Reading an antibody interface on a DUF4258 domain-containing protein

The surface this antibody covers runs from the target's N-terminal loop across one face of a helix to neighbouring strands and a loop near the C-terminus. It mixes exposed backbone, charged side chains and hydrophobic patches. The target is a DUF4258 domain-containing protein, possibly just one domain of it, and the binder is an Fv with a heavy chain (HC) and a light chain (LC). Every structure and outcome here is computed, with nothing measured in a lab.

Target sequence: MVAMKFKCTQYFQAVRTRPDRAMIEDDWILRTLQSPDHEVIQADGRIRRWKRIEEREGRYLRVILLPDGETVHNAFFDRRFKL

Starting design: VH: QVQLQQSDAELVKPGASVKISCKASGYTLRVNVIHWVKQKPEQGLEWIGYIAQKIGATKYNEKFKGKATLTADKSSSTAYMQLNSLTSEDSAVYFCKMNFVVYWGQGTTLTVSS VL: DIVMTQSQKFMSTSLGNRVSVTCKASQNVDMRLAWFQQKPGQSPKTLIYSADLRQSGVPDRFTGSGSGTDFTLTINNVQSEDLAEYFCQQDYSDPYTFGGGTKLEIK

Predicted structure:
Amino acid sequence: MVAMKFKCTQYFQAVRTRPDRAMIEDDWILRTLQSPDHEVIQADGRIRRWKRIEEREGRYLRVILLPDGETVHNAFFDRRFKL
Amino acid sequence: QVQLQQSDAELVKPGASVKISCKASGYTLRVNVIHWVKQKPEQGLEWIGYIAQKIGATKYNEKFKGKATLTADKSSSTAYMQLNSLTSEDSAVYFCKMNFVVYWGQGTTLTVSS
Amino acid sequence: DIVMTQSQKFMSTSLGNRVSVTCKASQNVDMRLAWFQQKPGQSPKTLIYSADLRQSGVPDRFTGSGSGTDFTLTINNVQSEDLAEYFCQQDYSDPYTFGGGTKLEIK
Repeated sequence: MVAMKFKCTQYFQAVRTRPDRAMIEDDWILRTLQSPDHEVIQADGRIRRWKRIEEREGRYLRVILLPDGETVHNAFFDRRFKL
Repeated sequence: QVQLQQSDAELVKPGASVKISCKASGYTLRVNVIHWVKQKPEQGLEWIGYIAQKIGATKYNEKFKGKATLTADKSSSTAYMQLNSLTSEDSAVYFCKMNFVVYWGQGTTLTVSS
Repeated sequence: DIVMTQSQKFMSTSLGNRVSVTCKASQNVDMRLAWFQQKPGQSPKTLIYSADLRQSGVPDRFTGSGSGTDFTLTINNVQSEDLAEYFCQQDYSDPYTFGGGTKLEIK
């Protein structure tokens, strides 16, 4: 069991083991939570945040929070996002 | 730079209520989650609860349910904490703080005196 | 409630020394542990979050370590401005409890 640095859902923990998600560092997620480049509140109250990750050729990481503003639900590189 | 500015110190009588404000200033693109903390010299620091601004979701330490009510102005960056039925045990410095990028407000001293 | 214990209430040291402030949780808190500095007459300031990540603007002589139940804040090359009280806090399980604090004095 990996000790977690942030609050997250069971879904996040399950999908994190996928090959396309396992390489996303916790530090990149925390950076996105702390100082996002863009933020949108979804109709259901979930929060989407994006951050450019220089270590991955400037790709945008999307992090999704539950409506409490603290619980991470999902994180993945969003190939279609543009500022 | 983001800053949290709290309302001025309060001197109130037992049984009264008080509403302490916490306003974020500076540029922010995100939903602010505002935590509230009580500090007494003899009892240290206690977490009261939080509110996710704009969304309105709250969570409370069970010790403070009924004592504290957290609200926020959806159109501004201001969060509030109302304290009810004040007693001398409520005399303390109250801080707000923002989660993830942890800025602390300057504190609001509450003195409950007869 | 998770009890956070800072067994050293007071510590005294000299400029340039290395000090370690400890924090023990009564049960597992993963790495969801923060360290705060509070100077006399001031509000707290975050030094470390997520056990080992330094807050922006905090000198690199402050380091955090540990996971689970045992955590350490290490201050290398102690400076006169490090005169303060240091607190830990867990955010693993509500209520998000604080340690009792450790006051650092500089001789």

Numbering is sequential along each chain shown, not by an antibody scheme. Binder residues are marked HC or LC, and all others belong to the target. Each design is built on and compared with the template, the best design so far.

Where does the LC L53F variant land relative to the template, here the starting design? Above it in predicted binding, so it becomes the template. In CDR-L2, LC L53 only grazes the target's K5, D27 and L30, whereas phenylalanine lies against D27, L30, R31 and Q34 on the helix. The broad ring probably covers surface that leucine cannot reach. Contacts also change elsewhere, with HC V31 losing E39 and I41.

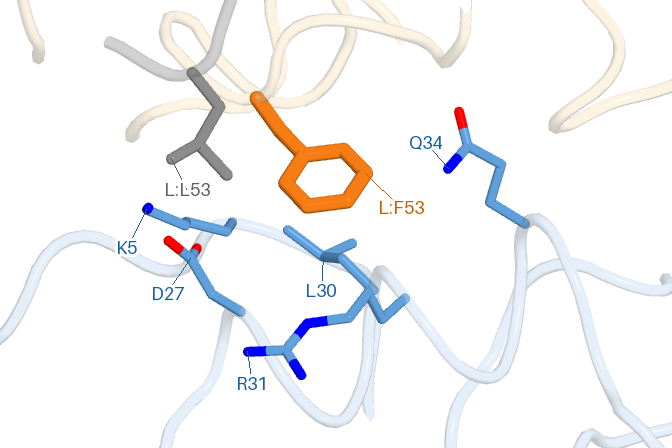
LC L53F near target K5, D27, L30, R31 and Q34, with the old side chain gray, the new one orange and target residues blue. The close-ups each come from a single predicted structure, whose polar contacts are dashed; the text counts only contacts that most of the models share.

Is LC Q55H expected to be affinity-enhancing, affinity-reducing or affinity-neutral? Affinity-neutral in the model, and the template stays. The CDR-L2 glutamine hydrogen-bonds to target Q34, while histidine simply rests against it. LC S56 picks up a hydrogen bond to Q34, which may compensate.

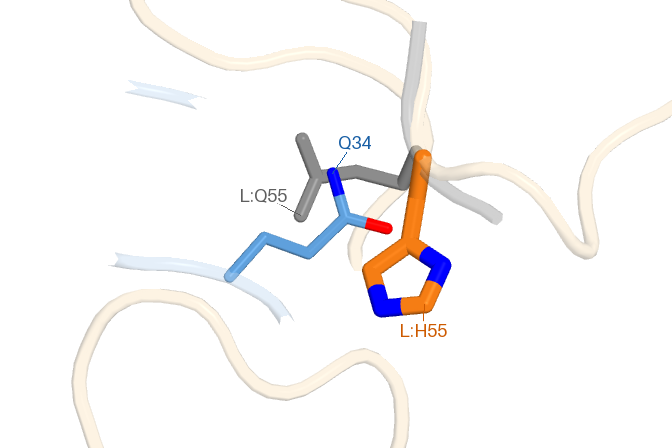
LC Q55H beside target Q34.

Suppose HC F100V and LC D30F are both present. Does the antibody become a poorer binder? Yes, a poorer one by prediction, and neither replacement is kept. In CDR-H3, valine retains the contact with target L33 but loses Q34. In CDR-L1, phenylalanine retains M4 but loses A3. Either loss could matter, and this design cannot separate them.

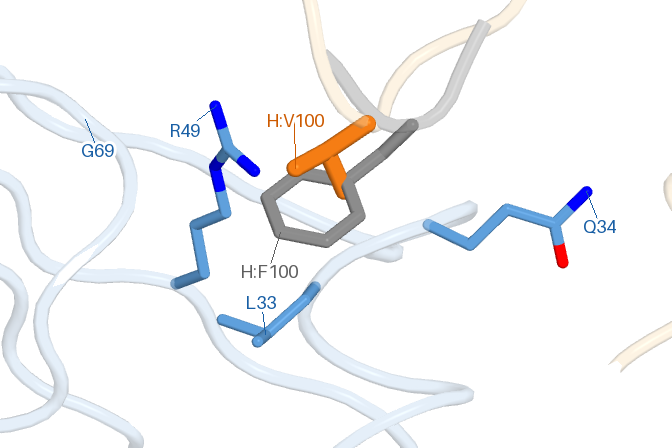
HC F100V with target L33, Q34, R49 and G69.

Is HC V33Q a gain, a loss or a wash? A predicted wash, so valine stays. This CDR-H1 valine only brushes the target's P67 to G69 loop. Glutamine reaches G69 and E70 and hydrogen-bonds to the D68 backbone. However, HC Y50 loses D68 and HC N99 trades its bond to E70 for one to the G69 backbone, so the changes may cancel.

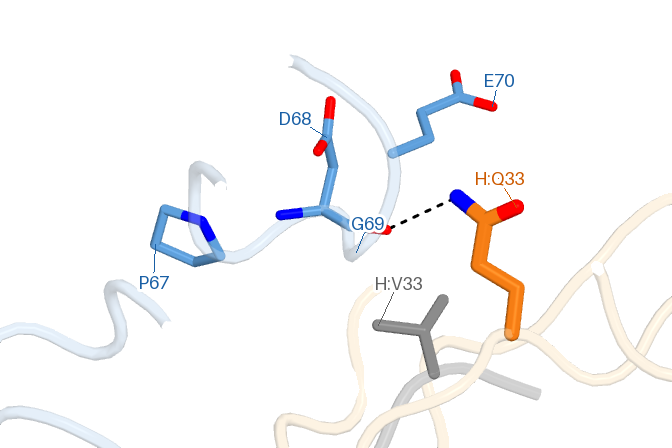
HC V33Q with target P67, D68, G69 and E70.

Does binding go up, down or stay flat after LC D30E? It is computed to stay flat, and the replacement is set aside. Glutamate keeps aspartate's charge and its contacts with target A3 and M4, adding a hydrogen bond to the M4 backbone. The site seems to accept either acid.

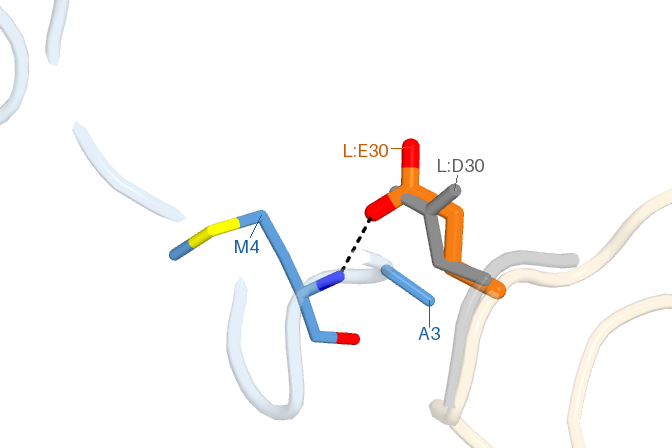
LC D30E beside target A3 and M4.

Is LC M31E predicted to strengthen or weaken binding? Neither; it stays about the same, as does the template. Both CDR-L1 residues touch target K5 and form a backbone-to-backbone hydrogen bond with M4. Glutamate adds contact with A3 and a salt bridge to K5. That bridge may be worth little because charged groups must give up water to pair, and K5 already has LC D52 as a partner in the starting design.

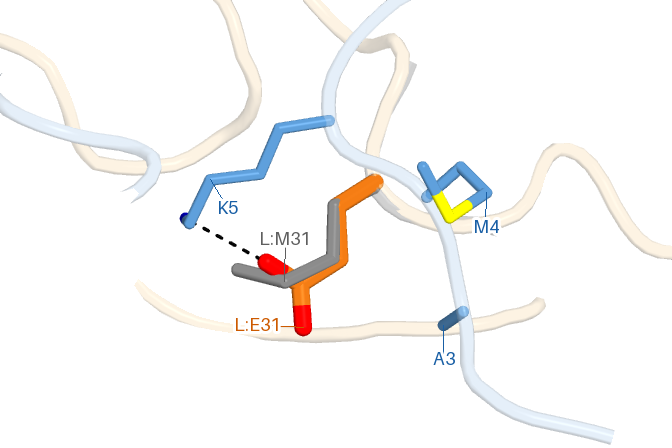
LC M31E with target A3, M4 and K5.

Where does a design with HC K54L and LC F53A land against the template? Far below it in predicted binding, so it is dropped. In CDR-H2, leucine touches target I41 just as lysine does. Alanine at LC 53 gives up all the ring's contacts with D27, L30, R31 and Q34. The uncovered helix is the likelier cause, though the replacements are not separated here.

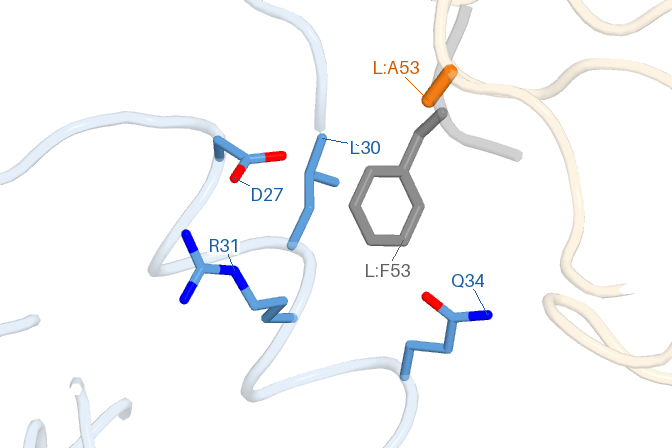
LC F53A with target D27, L30, R31 and Q34.

How should LC D30Y be categorised: affinity-enhancing, affinity-reducing or affinity-neutral? Affinity-reducing, by prediction, and aspartate stays. Tyrosine touches target M4 but loses A3, as phenylalanine does at this position. Since glutamate is tolerated, this spot by the N-terminus seems to suit an acid better than a bulky ring.

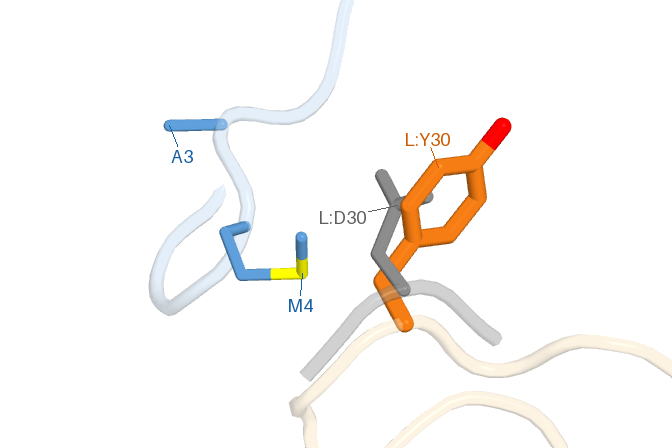
LC D30Y beside target A3 and M4.

Suppose LC F53M and LC Q55H are combined. Is the result a poorer binder? Yes, it is modelled as poorer, and the template stands. Methionine keeps only target L30 from the ring's footprint, and histidine makes no lasting contact where glutamine bonds to Q34. Because LC Q55H alone is neutral, the lost ring is the main suspect, although the replacements could interact.

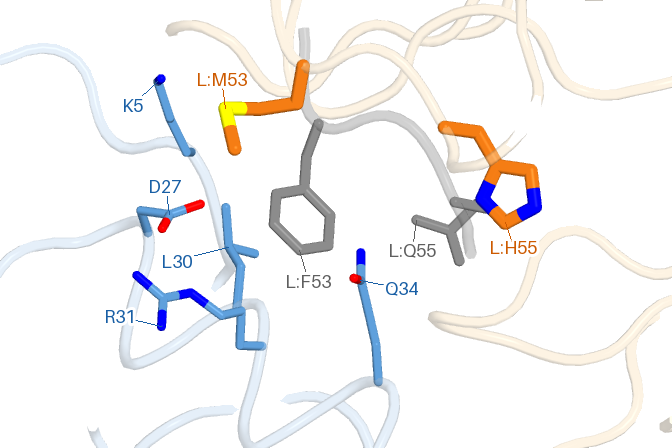
LC F53M and LC Q55H with target K5, D27, L30, R31 and Q34.

As a quick check, is LC S50V a gain, a loss or a wash? A large predicted loss, and it is not kept. The CDR-L2 serine touches target K5 and L30 and hydrogen-bonds to the K5 backbone. Valine keeps the touching contacts but has no hydroxyl for the bond. A small polar group seems important here, since new bonds from LC R32 to K5 and LC D91 to K7 do not rescue the design.

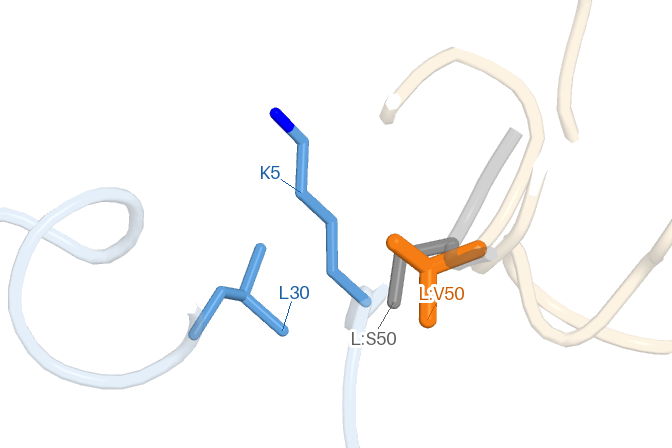
LC S50V with target K5 and L30.

Up, down or flat: what is binding expected to do after HC Y50R? Stay flat, leaving the template unchanged. The CDR-H2 tyrosine rests against target D68. Arginine instead forms a salt bridge with E70, but also brings its positive charge close to K7. Attraction and repulsion plausibly offset each other.

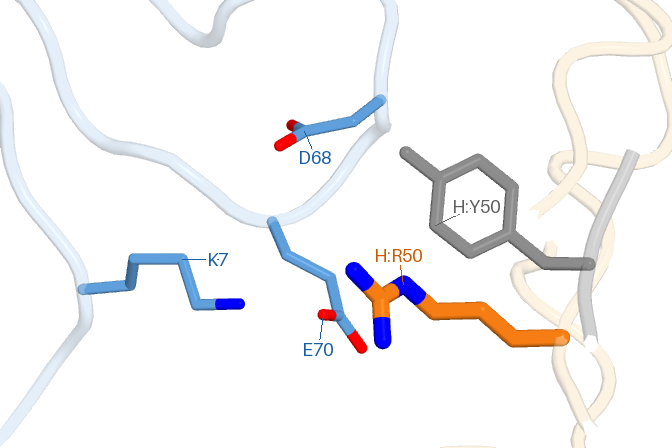
HC Y50R with target K7, D68 and E70.

Does the model have HC F100Y strengthening or weakening binding? Neither; predicted binding is about the same, and phenylalanine stays. Tyrosine keeps target L33, exchanges Q34 for E70 and hydrogen-bonds to the E70 backbone. The hydroxyl appears to fit, at no net advantage.

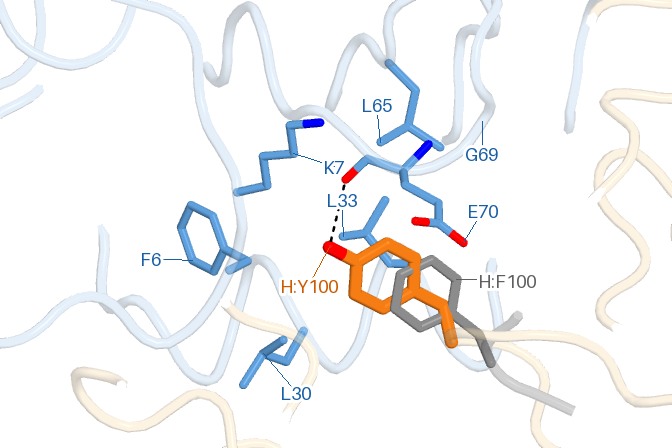
HC F100Y among target F6, K7, L30, L33, L65, G69 and E70.

Where does the pairing of HC A52N and LC F53V fall relative to the template? Below it in computed binding, so neither is carried forward. The CDR-H2 alanine hardly reaches target P67, while asparagine hydrogen-bonds to the backbones of G45 and P67. Valine at LC 53, however, only skims K5 and L30. Losing the ring probably outweighs the new bonds, but the asparagine's own effect is unknown.

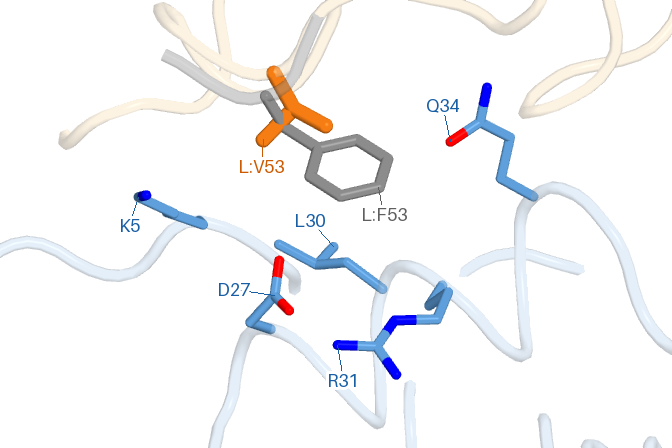
LC F53V with target K5, D27, L30, R31 and Q34.

Would LC M31I count as affinity-enhancing, affinity-reducing or affinity-neutral? Strongly affinity-reducing in the prediction, and methionine stays. Isoleucine touches target A3 and M4 but loses K5 and the backbone-to-backbone bond with M4. The binder shifts, and LC D30 loses A3 and M4. Methionine and glutamate both preserve that bond, so isoleucine's branching next to the backbone may be what disturbs it.

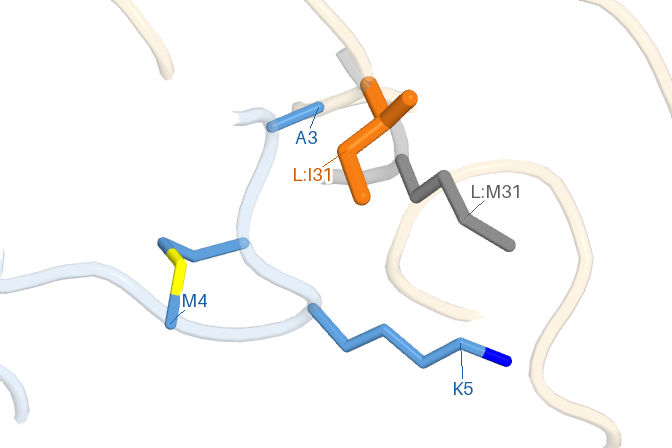
LC M31I with target A3, M4 and K5.

Suppose HC Y50D and HC K54L are present together. Does the antibody become a poorer binder? No, it is predicted to be a better one, and this becomes the template. Aspartate gives up tyrosine's contact with target D68 and finds no steady partner. The binder shifts, and leucine nestles against I41, G45, I47 and P67, where lysine meets only I41. That largely nonpolar patch should suit leucine. Yet the same leucine reaches only I41 in the design with LC F53A, so removing the tyrosine may help it settle. The credit belongs to the pair.

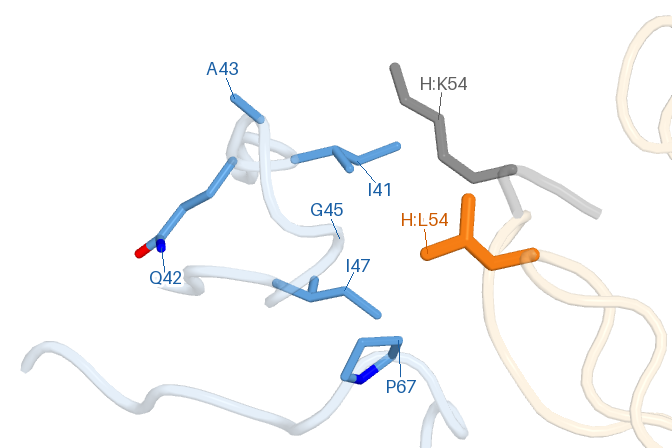
HC K54L with target I41, Q42, A43, G45, I47 and P67.

Gain, loss or wash for LC F53Y? A wash, as computed, so the template keeps phenylalanine. Tyrosine still covers target D27 and L30, and touches Q34 in place of R31. HC F100 also gains contact with Q34. Either aromatic ring seems to serve on this helix.

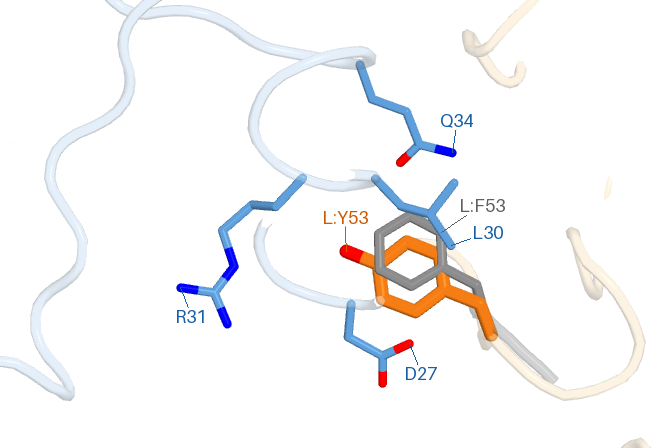
LC F53Y with target D27, L30, R31 and Q34.

After LC Q55E, is binding up, down or flat? Flat in the prediction, and glutamine is retained. Glutamate has nearly the same shape and still hydrogen-bonds to target Q34, so the added charge apparently matters little.

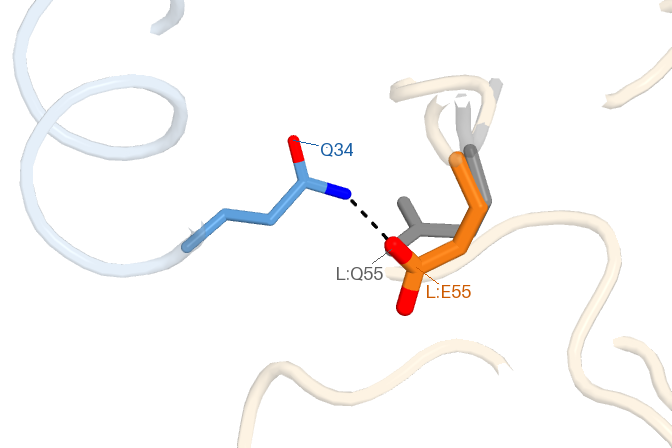
LC Q55E beside target Q34.

The best design overall carries LC L53F, HC Y50D and HC K54L. It is predicted to bind far better than the starting design, with a confidently modelled interface.

Final design: VH: QVQLQQSDAELVKPGASVKISCKASGYTLRVNVIHWVKQKPEQGLEWIGDIAQLIGATKYNEKFKGKATLTADKSSSTAYMQLNSLTSEDSAVYFCKMNFVVYWGQGTTLTVSS VL: DIVMTQSQKFMSTSLGNRVSVTCKASQNVDMRLAWFQQKPGQSPKTLIYSADFRQSGVPDRFTGSGSGTDFTLTINNVQSEDLAEYFCQQDYSDPYTFGGGTKLEIK

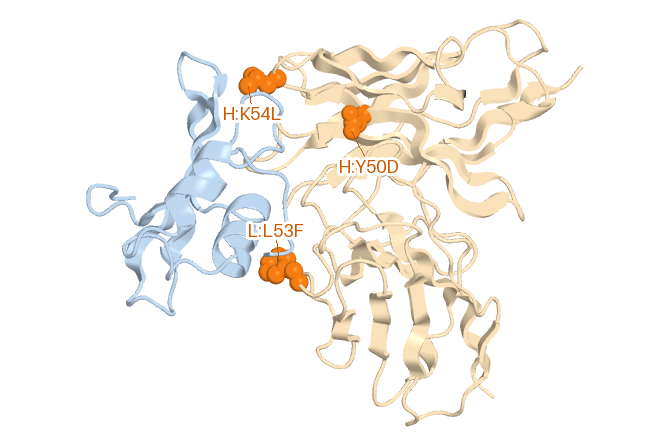
The final complex, with the target pale blue, the binder pale orange and side chains that differ from the start as orange spheres.

On this target, the predictions favor an aromatic ring at LC 53, lying over the helix around D27, L30 and R31. Every design with a non-aromatic residue there fares worse. At the N-terminal loop they favor backbone hydrogen bonding: serine at LC 50 for target K5, and methionine or glutamate at LC 31 for M4, with an acid at LC 30. On the heavy chain they favor leucine at HC 54 against I41, I47 and P67, together with aspartate at HC 50, while either phenylalanine or tyrosine at HC 100 covers L33.

The predictions argue against valine at LC 50, isoleucine at LC 31 and bulky rings at LC 30. HC 33 and LC 55 tolerate the single polar replacements tried, and an added salt bridge or hydrogen bond does not by itself bring a predicted gain.